# Fitting a nanobody to ribosomal protein uL13

How can a binder cover exposed nonpolar side chains while accommodating the charged and polar groups around them? That is the problem at this site on large ribosomal subunit protein uL13 from the Parcubacteria group, where a helix presents valine and leucine beside serine, glutamine and arginine.

Target sequence: MTMARIIHTIDAADKIAGRLASQIAVLLQGKHKPSYQPNIDGGDAVHIENAGKMRFSGKKLEKKVYHRFTGYPGGIRTTRLSELFENRPEHVLRMMVQNMLPKNKLRNGMLKRLSFVKDKK

Starting nanobody: QVQLQESGGGLVQAGGSLRLSCAAAGRTSSIFAVGWFRQAPGKEREFVGTMFSDIKFTYYADSVKGRFIISRDNAKNTVYLQMNSLKPEDTAVYYCAATTGPYLREEGYKYWGQGTQVTVSS

Backbone model:
């Protein structure tokens, strides 16, 4: 079988979150591989360290606001990126990656291969 | 706007080693990935390997895996291709290329160097 998945451990400290999310999306999809085919889930797994130490470009941390339908039925809330990042940095990165993946049947499998190391500090 | 210049090509005996350099200039902070490609006479250009600009990730074509190593010197804005255990089949013009987005197929690399010749004699 030529579809062996490898695990990429990436330190998120001092990385710009948007670029990092794009890089993670490439790895989860397998777009770095010449054998990539959009209908085959041949991507890799990604483990992220230090998600809380990411940086954001420009003034996004101060200015970005999410109008969230909560990701669940029934609610519209406004949340500042700064608040969400302070409380749930892993969720912020996961959301960003999710929004960069193709909306197809393979998406959930790709997201399951994104994990976070639980050692905070 | 990114400019790339390869150097370090030349003639080398089979089994030998050679290091290519890819110097980047211009808006280098916009580079998402640097790729190495090669084209032998009469053949289509083929992928050699790629490196992301700001995290430790490299990926290599099967034909060079284990023999070629991509590295970089951020202070010099230079990416290197260390080629070890060279074979006559590695003879080609080698190109470095850069993309500013996440599309890593050959057609997504918008900035290309002019190429450097590598010739491996038996």
């Amino acid at each position: 079988m030529t579809m062996a998945r490898i695990i990429h451990t990436i330190d998120a400290a001092d990385k710009i979150a948007g670029r990092l999310a794009s890089q993670i999306a490439v790895l989860l999809q397998g777009k770095h591989k010449p054998s990539y085919q959009p209908n085959i889930d041949g991507g890799d797994a990604v483990h992220i360290e230090n998600a809380g130490k990411m940086r954001f470009s420009g003034k996004k941390l101060e200015k970005k606001v999410y109008h969230r339908f909560t990701g669940y039925p029934g609610g519209i809330r406004t949340t500042r990126l700064s608040e969400l990042f302070e409380n749930r940095p892993e969720h912020v990165l996961r959301m960003m990656v999710q929004n960069m993946l193709p909306k197809n049947k393979l998406r959930n499998g790709m997201l399951k291969r994104l994990s976070f190391v639980k050692d905070k500090k | 706007q990114v400019q790339l210049q390869e150097s370090g090509g030349g003639l080398v005996q089979a089994g030998g080693s050679l290091r290519l350099s890819c110097a980047a200039a211009g808006r280098t902070s916009s580079i998402f990935a640097v790729g190495w490609f090669r084209q032998a006479p009469g053949k289509e250009r083929e992928f050699v390997g790629t490196m992301f600009s700001d995290i430790k990730f490299t990926y290599y074509a099967d034909s060079v895996k284990g023999r070629f190593i991509i590295s970089r010197d951020n202070a010099k804005n230079t990416v290197y291709l260390q080629m070890n255990s060279l074979k006559p089949e590695d003879t080609a013009v080698y190109y470095c290329a850069a993309t500013t987005g996440p599309y890593l197929r050959e057609e997504g690399y918008k900035y290309w160097g002019q190429g450097t010749q590598v010739t491996v004699s038996s």

The nanobody meets the target helix at R19, S22, Q23, V26 and L27, and also reaches a strand carrying H8 and I10 and a loop carrying H32, K33, P34 and Y36. Each candidate is made from, and compared with, the best version so far, called the working design. All structures and binding effects here are computed, and only experiments could confirm them.

## V34T

Binder V34, in CDR1, has no stable contact with the target. Swapping it for threonine improves predicted binding, and this candidate becomes the working design. T34 makes no stable contact either. Threonine adds a hydroxyl to a similar branched shape and may influence how the loop sits, but the contacts do not explain the gain.

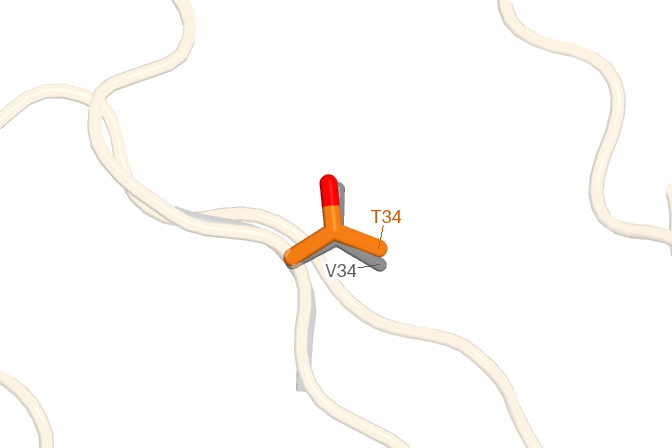
V34T is shown with the old side chain gray and the new one orange; target residues, blue when drawn, are too distant to appear. Throughout, dashed lines are the polar contacts of just the one model drawn; some don't hold up in repeat predictions, and the text doesn't count them.

## F32V

Binder F32, in CDR1, rests against target S22, Q23 and V26. With valine here, predicted binding is greatly reduced, and no reliable bound arrangement emerges. The short side chain probably cannot reproduce the ring's fit across the helix.

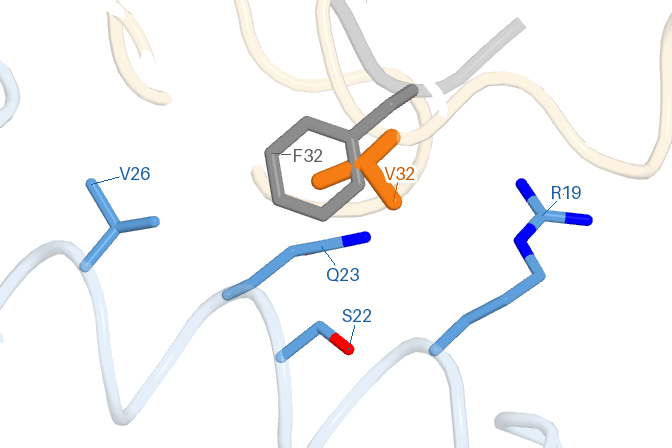
F32V is shown beside target R19, S22, Q23 and V26.

## Y103D

This swap puts an aspartate at binder Y103, a CDR3 residue without a persistent target partner. Predicted binding is essentially unchanged, so the working design keeps tyrosine. D103 also finds no partner, which may explain why such different chemistry is tolerated.

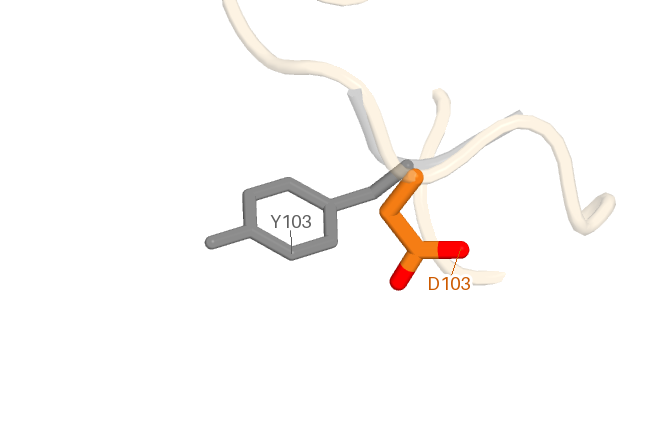
Y103D is shown with no target residue near enough to draw.

## S29T

Binder S29, in CDR1, makes a backbone hydrogen bond to target R19. Threonine leaves predicted binding about the same and is not adopted. The bond persists, plausibly because it depends little on the side chain.

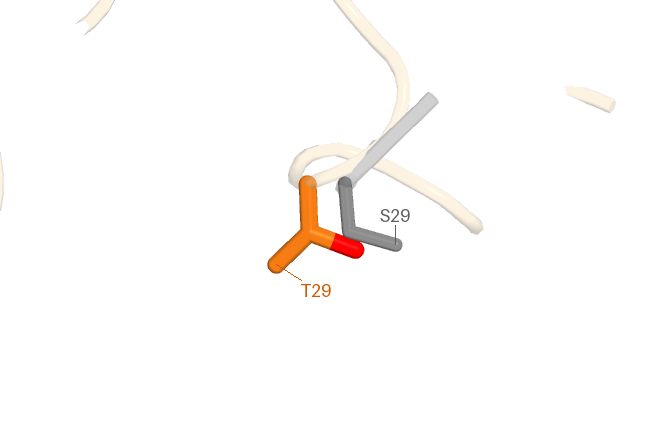
The close-up shows S29T without target residues.

## S53G + L104W

Binder S53 in CDR2 hydrogen-bonds to target R19, while binder L104 in CDR3 lies against target H32. Together, the swaps sharply reduce predicted binding. The nanobody can no longer be placed with confidence. Glycine may loosen CDR2, or tryptophan may crowd the target loop, but their effects cannot be separated.

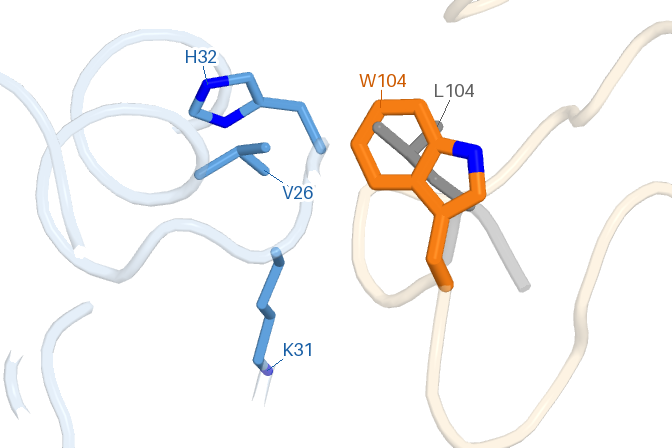
L104W is shown with target V26, K31 and H32.

## T99A

Binder T99, in CDR3, makes no lasting contact with uL13. Predicted binding is much reduced when it becomes alanine. A99 makes no lasting contact either, but other binder residues shift: D54 loses its hydrogen bond to target Q23 and settles against R19, while R105 gains a hydrogen bond to the backbone of target P34. Threonine may therefore support the binding loops indirectly.

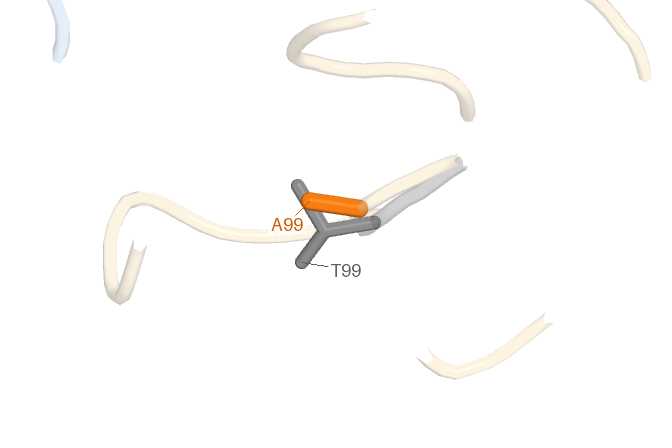
T99A is shown with no target residue in range.

## I55R

In CDR2, binder I55 nestles among target I10, K15 and Q23. Arginine brings a large reduction in predicted binding and leaves the bound arrangement uncertain. A long, positive side chain probably suits this spot poorly, given the target's nonpolar I10 and positive K15 and R19.

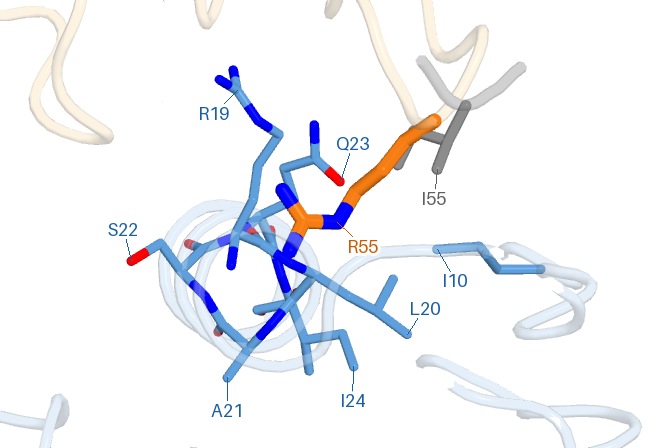
I55R is overlaid on the earlier design's pose, beside target I10 and R19 through I24.

## K56S + T99A

This candidate pairs a serine at binder K56, in CDR2, with the alanine at position 99. Neither original residue steadily touches the target. Predicted binding is greatly reduced, and neither replacement forms a stable contact. T99A alone produces a large loss and could account for this one, leaving the effect of K56S unclear.

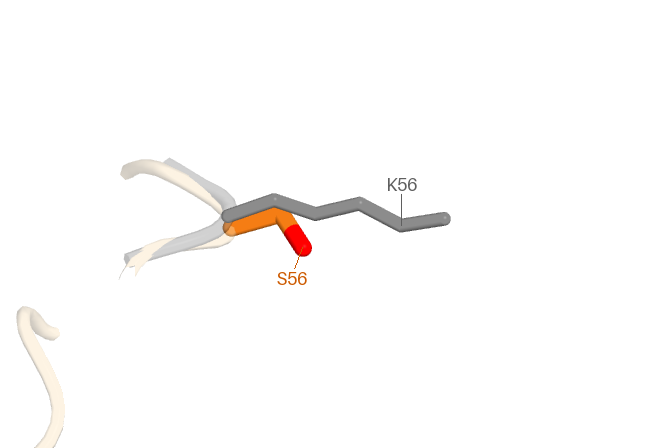
The close-up shows K56S without target residues.

## S30K + F32R

In CDR1, binder S30 only grazes target R19, whereas binder F32 covers target S22, Q23 and V26. Making both positive reduces predicted binding severely, with no dependable placement of the nanobody. Repulsion from R19 and loss of the phenyl ring are both plausible causes, although neither swap is tested alone.

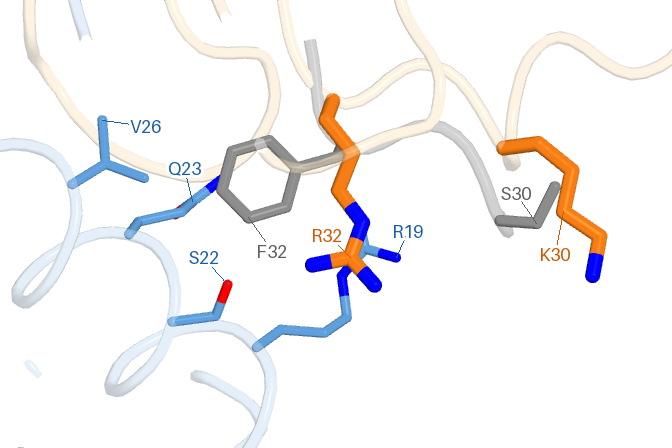
S30K + F32R is shown near target R19, S22, Q23 and V26.

## F32W + F52P

Two binder rings share the target helix: F32 meets S22, Q23 and V26, and F52, in CDR2, meets Q23, V26 and L27. Replacing them with tryptophan and proline greatly reduces predicted binding. The modelled complex is too uncertain to assign contacts. Tryptophan may be too bulky, while proline removes an aromatic surface and constrains the backbone; either or both could be responsible.

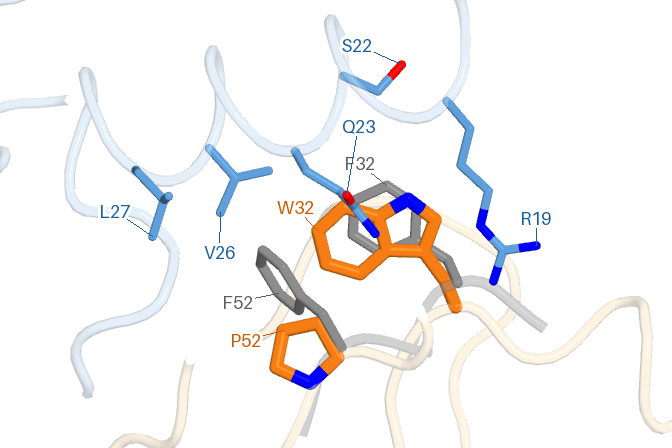
F32W + F52P is shown with target R19, S22, Q23, V26 and L27.

## F32Y

Tyrosine adds just a hydroxyl to binder F32, the ring over target S22, Q23 and V26. The result is a large reduction in predicted binding. Y32 lies against S22 and Q23 and hydrogen-bonds to their backbones and to the S22 side chain, but loses contact with V26. The new bonds apparently do not repay the lost nonpolar packing and the cost of stripping water from polar groups.

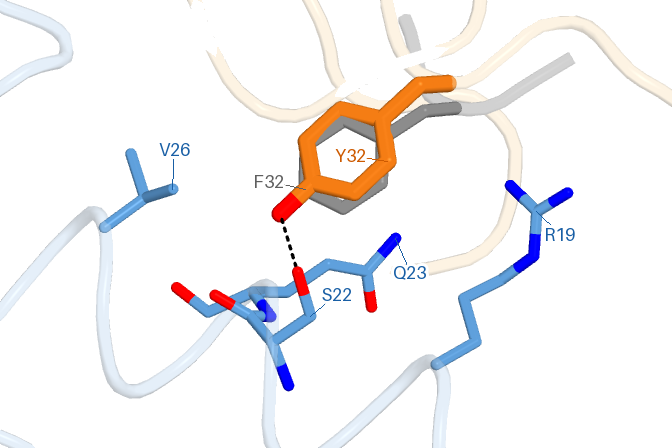
F32Y is shown against target R19, S22, Q23 and V26.

## S30Q

Binder S30, which brushes target R19, becomes a longer but still neutral glutamine. Predicted binding holds roughly level, and serine stays. Q30 touches R19 just as lightly, suggesting that the extra length adds little at this edge.

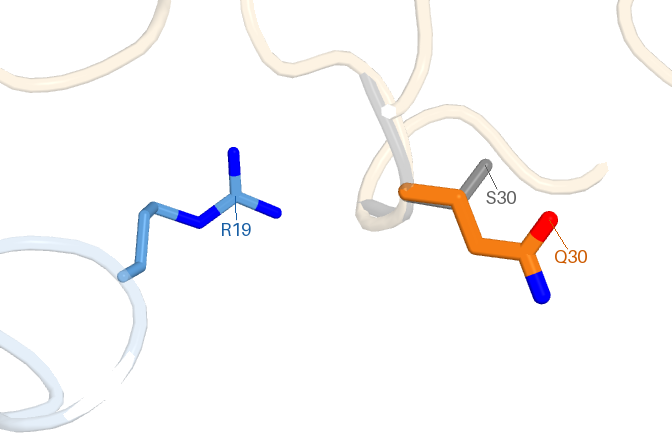
S30Q is shown next to target R19.

## R105G

Binder R105, in CDR3, hydrogen-bonds to the backbone of target Y36 in the starting model, but only skims that residue in the working design. Glycine reduces predicted binding. G105 has no consistent target contact, and since the lost contact is faint, greater loop flexibility may also contribute.

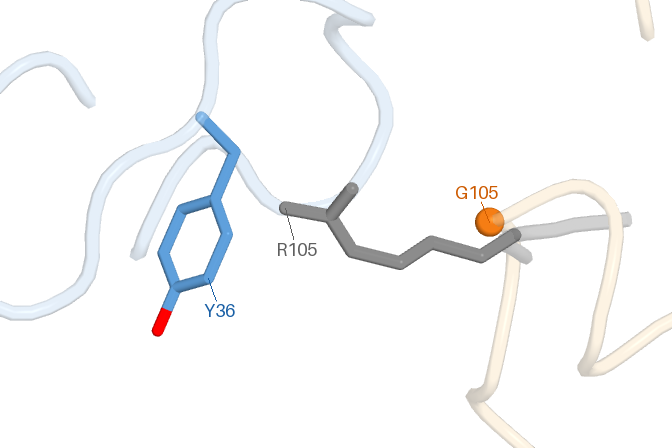
R105G is shown with target Y36.

## Y59D

Binder Y59, in CDR2, lies along target H32, K33 and P34. Predicted binding is strongly reduced with aspartate, and the nanobody has no well-defined position on the target. Any attraction to K33 seems insufficient to replace the broad surface of the ring.

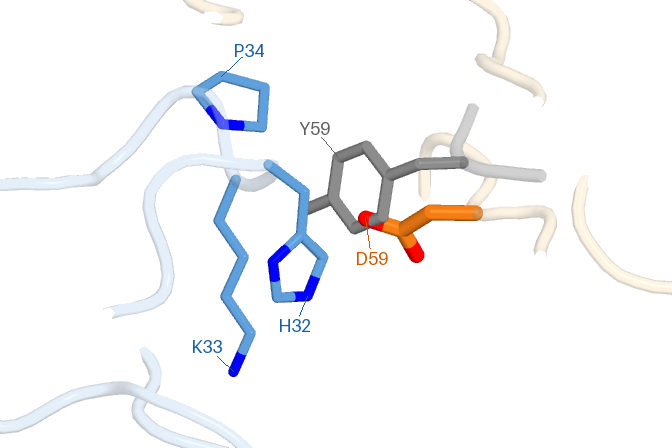
Y59D is shown beside target H32, K33 and P34.

## K56S + F57A

Both swaps shorten CDR2 side chains. Binder K56 has no regular target partner, while binder F57 contacts target H8, L27 and H32. Predicted binding is improved, and both swaps join V34T in the working design.

S56 lightly touches target T9, and A57 retains contact with H8 and L27 but not H32. Nearby, binder F52 now reaches target H32, binder Y59 reaches target I6, and binder S53 makes a backbone hydrogen bond to target Q23, which loses its bond to binder D54. Less bulk may let CDR2 settle more closely against the surface, though neither swap can be credited alone.

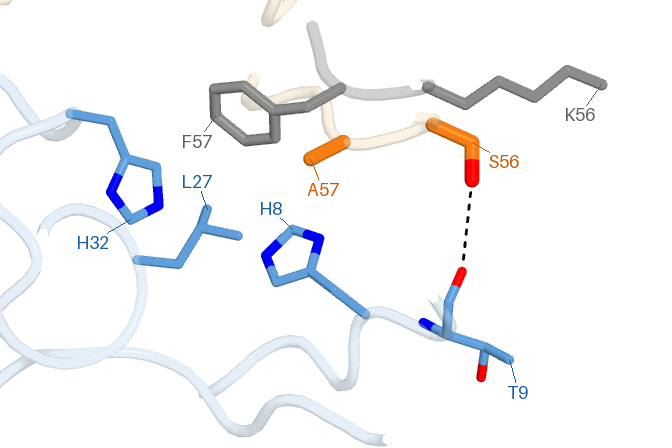
K56S + F57A is shown with target H8, T9, L27 and H32.

## The resulting design and its interface

The best design overall is V34T + K56S + F57A. Its predicted binding is greatly improved over the start, and confidence in its modelled interface is moderate.

Final nanobody: QVQLQESGGGLVQAGGSLRLSCAAAGRTSSIFATGWFRQAPGKEREFVGTMFSDISATYYADSVKGRFIISRDNAKNTVYLQMNSLKPEDTAVYYCAATTGPYLREEGYKYWGQGTQVTVSS

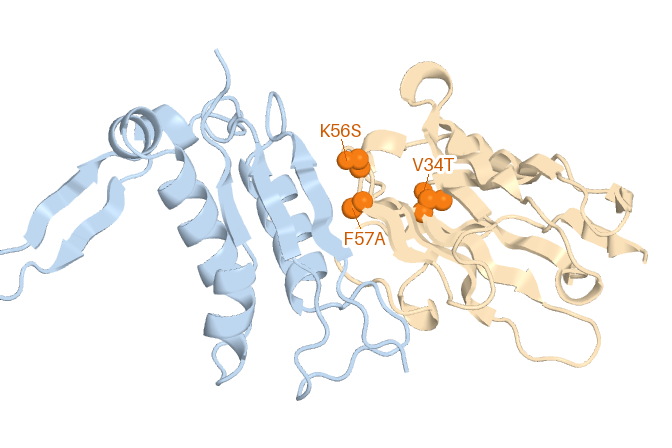
The final complex shows the target in pale blue, the binder in pale orange and the side chains changed from the start as orange spheres.

The predictions favor a largely nonpolar binding face built from CDR1 and CDR2. Binder F32 and F52 cover the target helix around Q23 and V26, with phenylalanine preferred over both valine and tyrosine at position 32. Aliphatic I55 suits the patch by target I10, and aromatic Y59 suits the loop from target H32 to P34. Binder F47 and L104 add packing nearby.

Polar contacts complete the modelled interface. Target R19 takes backbone hydrogen bonds from binder S29 and I31 and a salt bridge from D54, while target Q23 bonds to the backbone of binder S53. The predictions also favor small residues at binder positions 56 and 57 as a pair, threonine at 34 and 99, and arginine over glycine at 105, so positions with little direct contact deserve attention too.

Binder positions 29, 30 and 103 tolerate the single swaps tried, without predicted gain. What the predictions argue against is replacing the main packing residues with charged ones, or trading a well-fitted nonpolar contact for extra hydrogen bonds.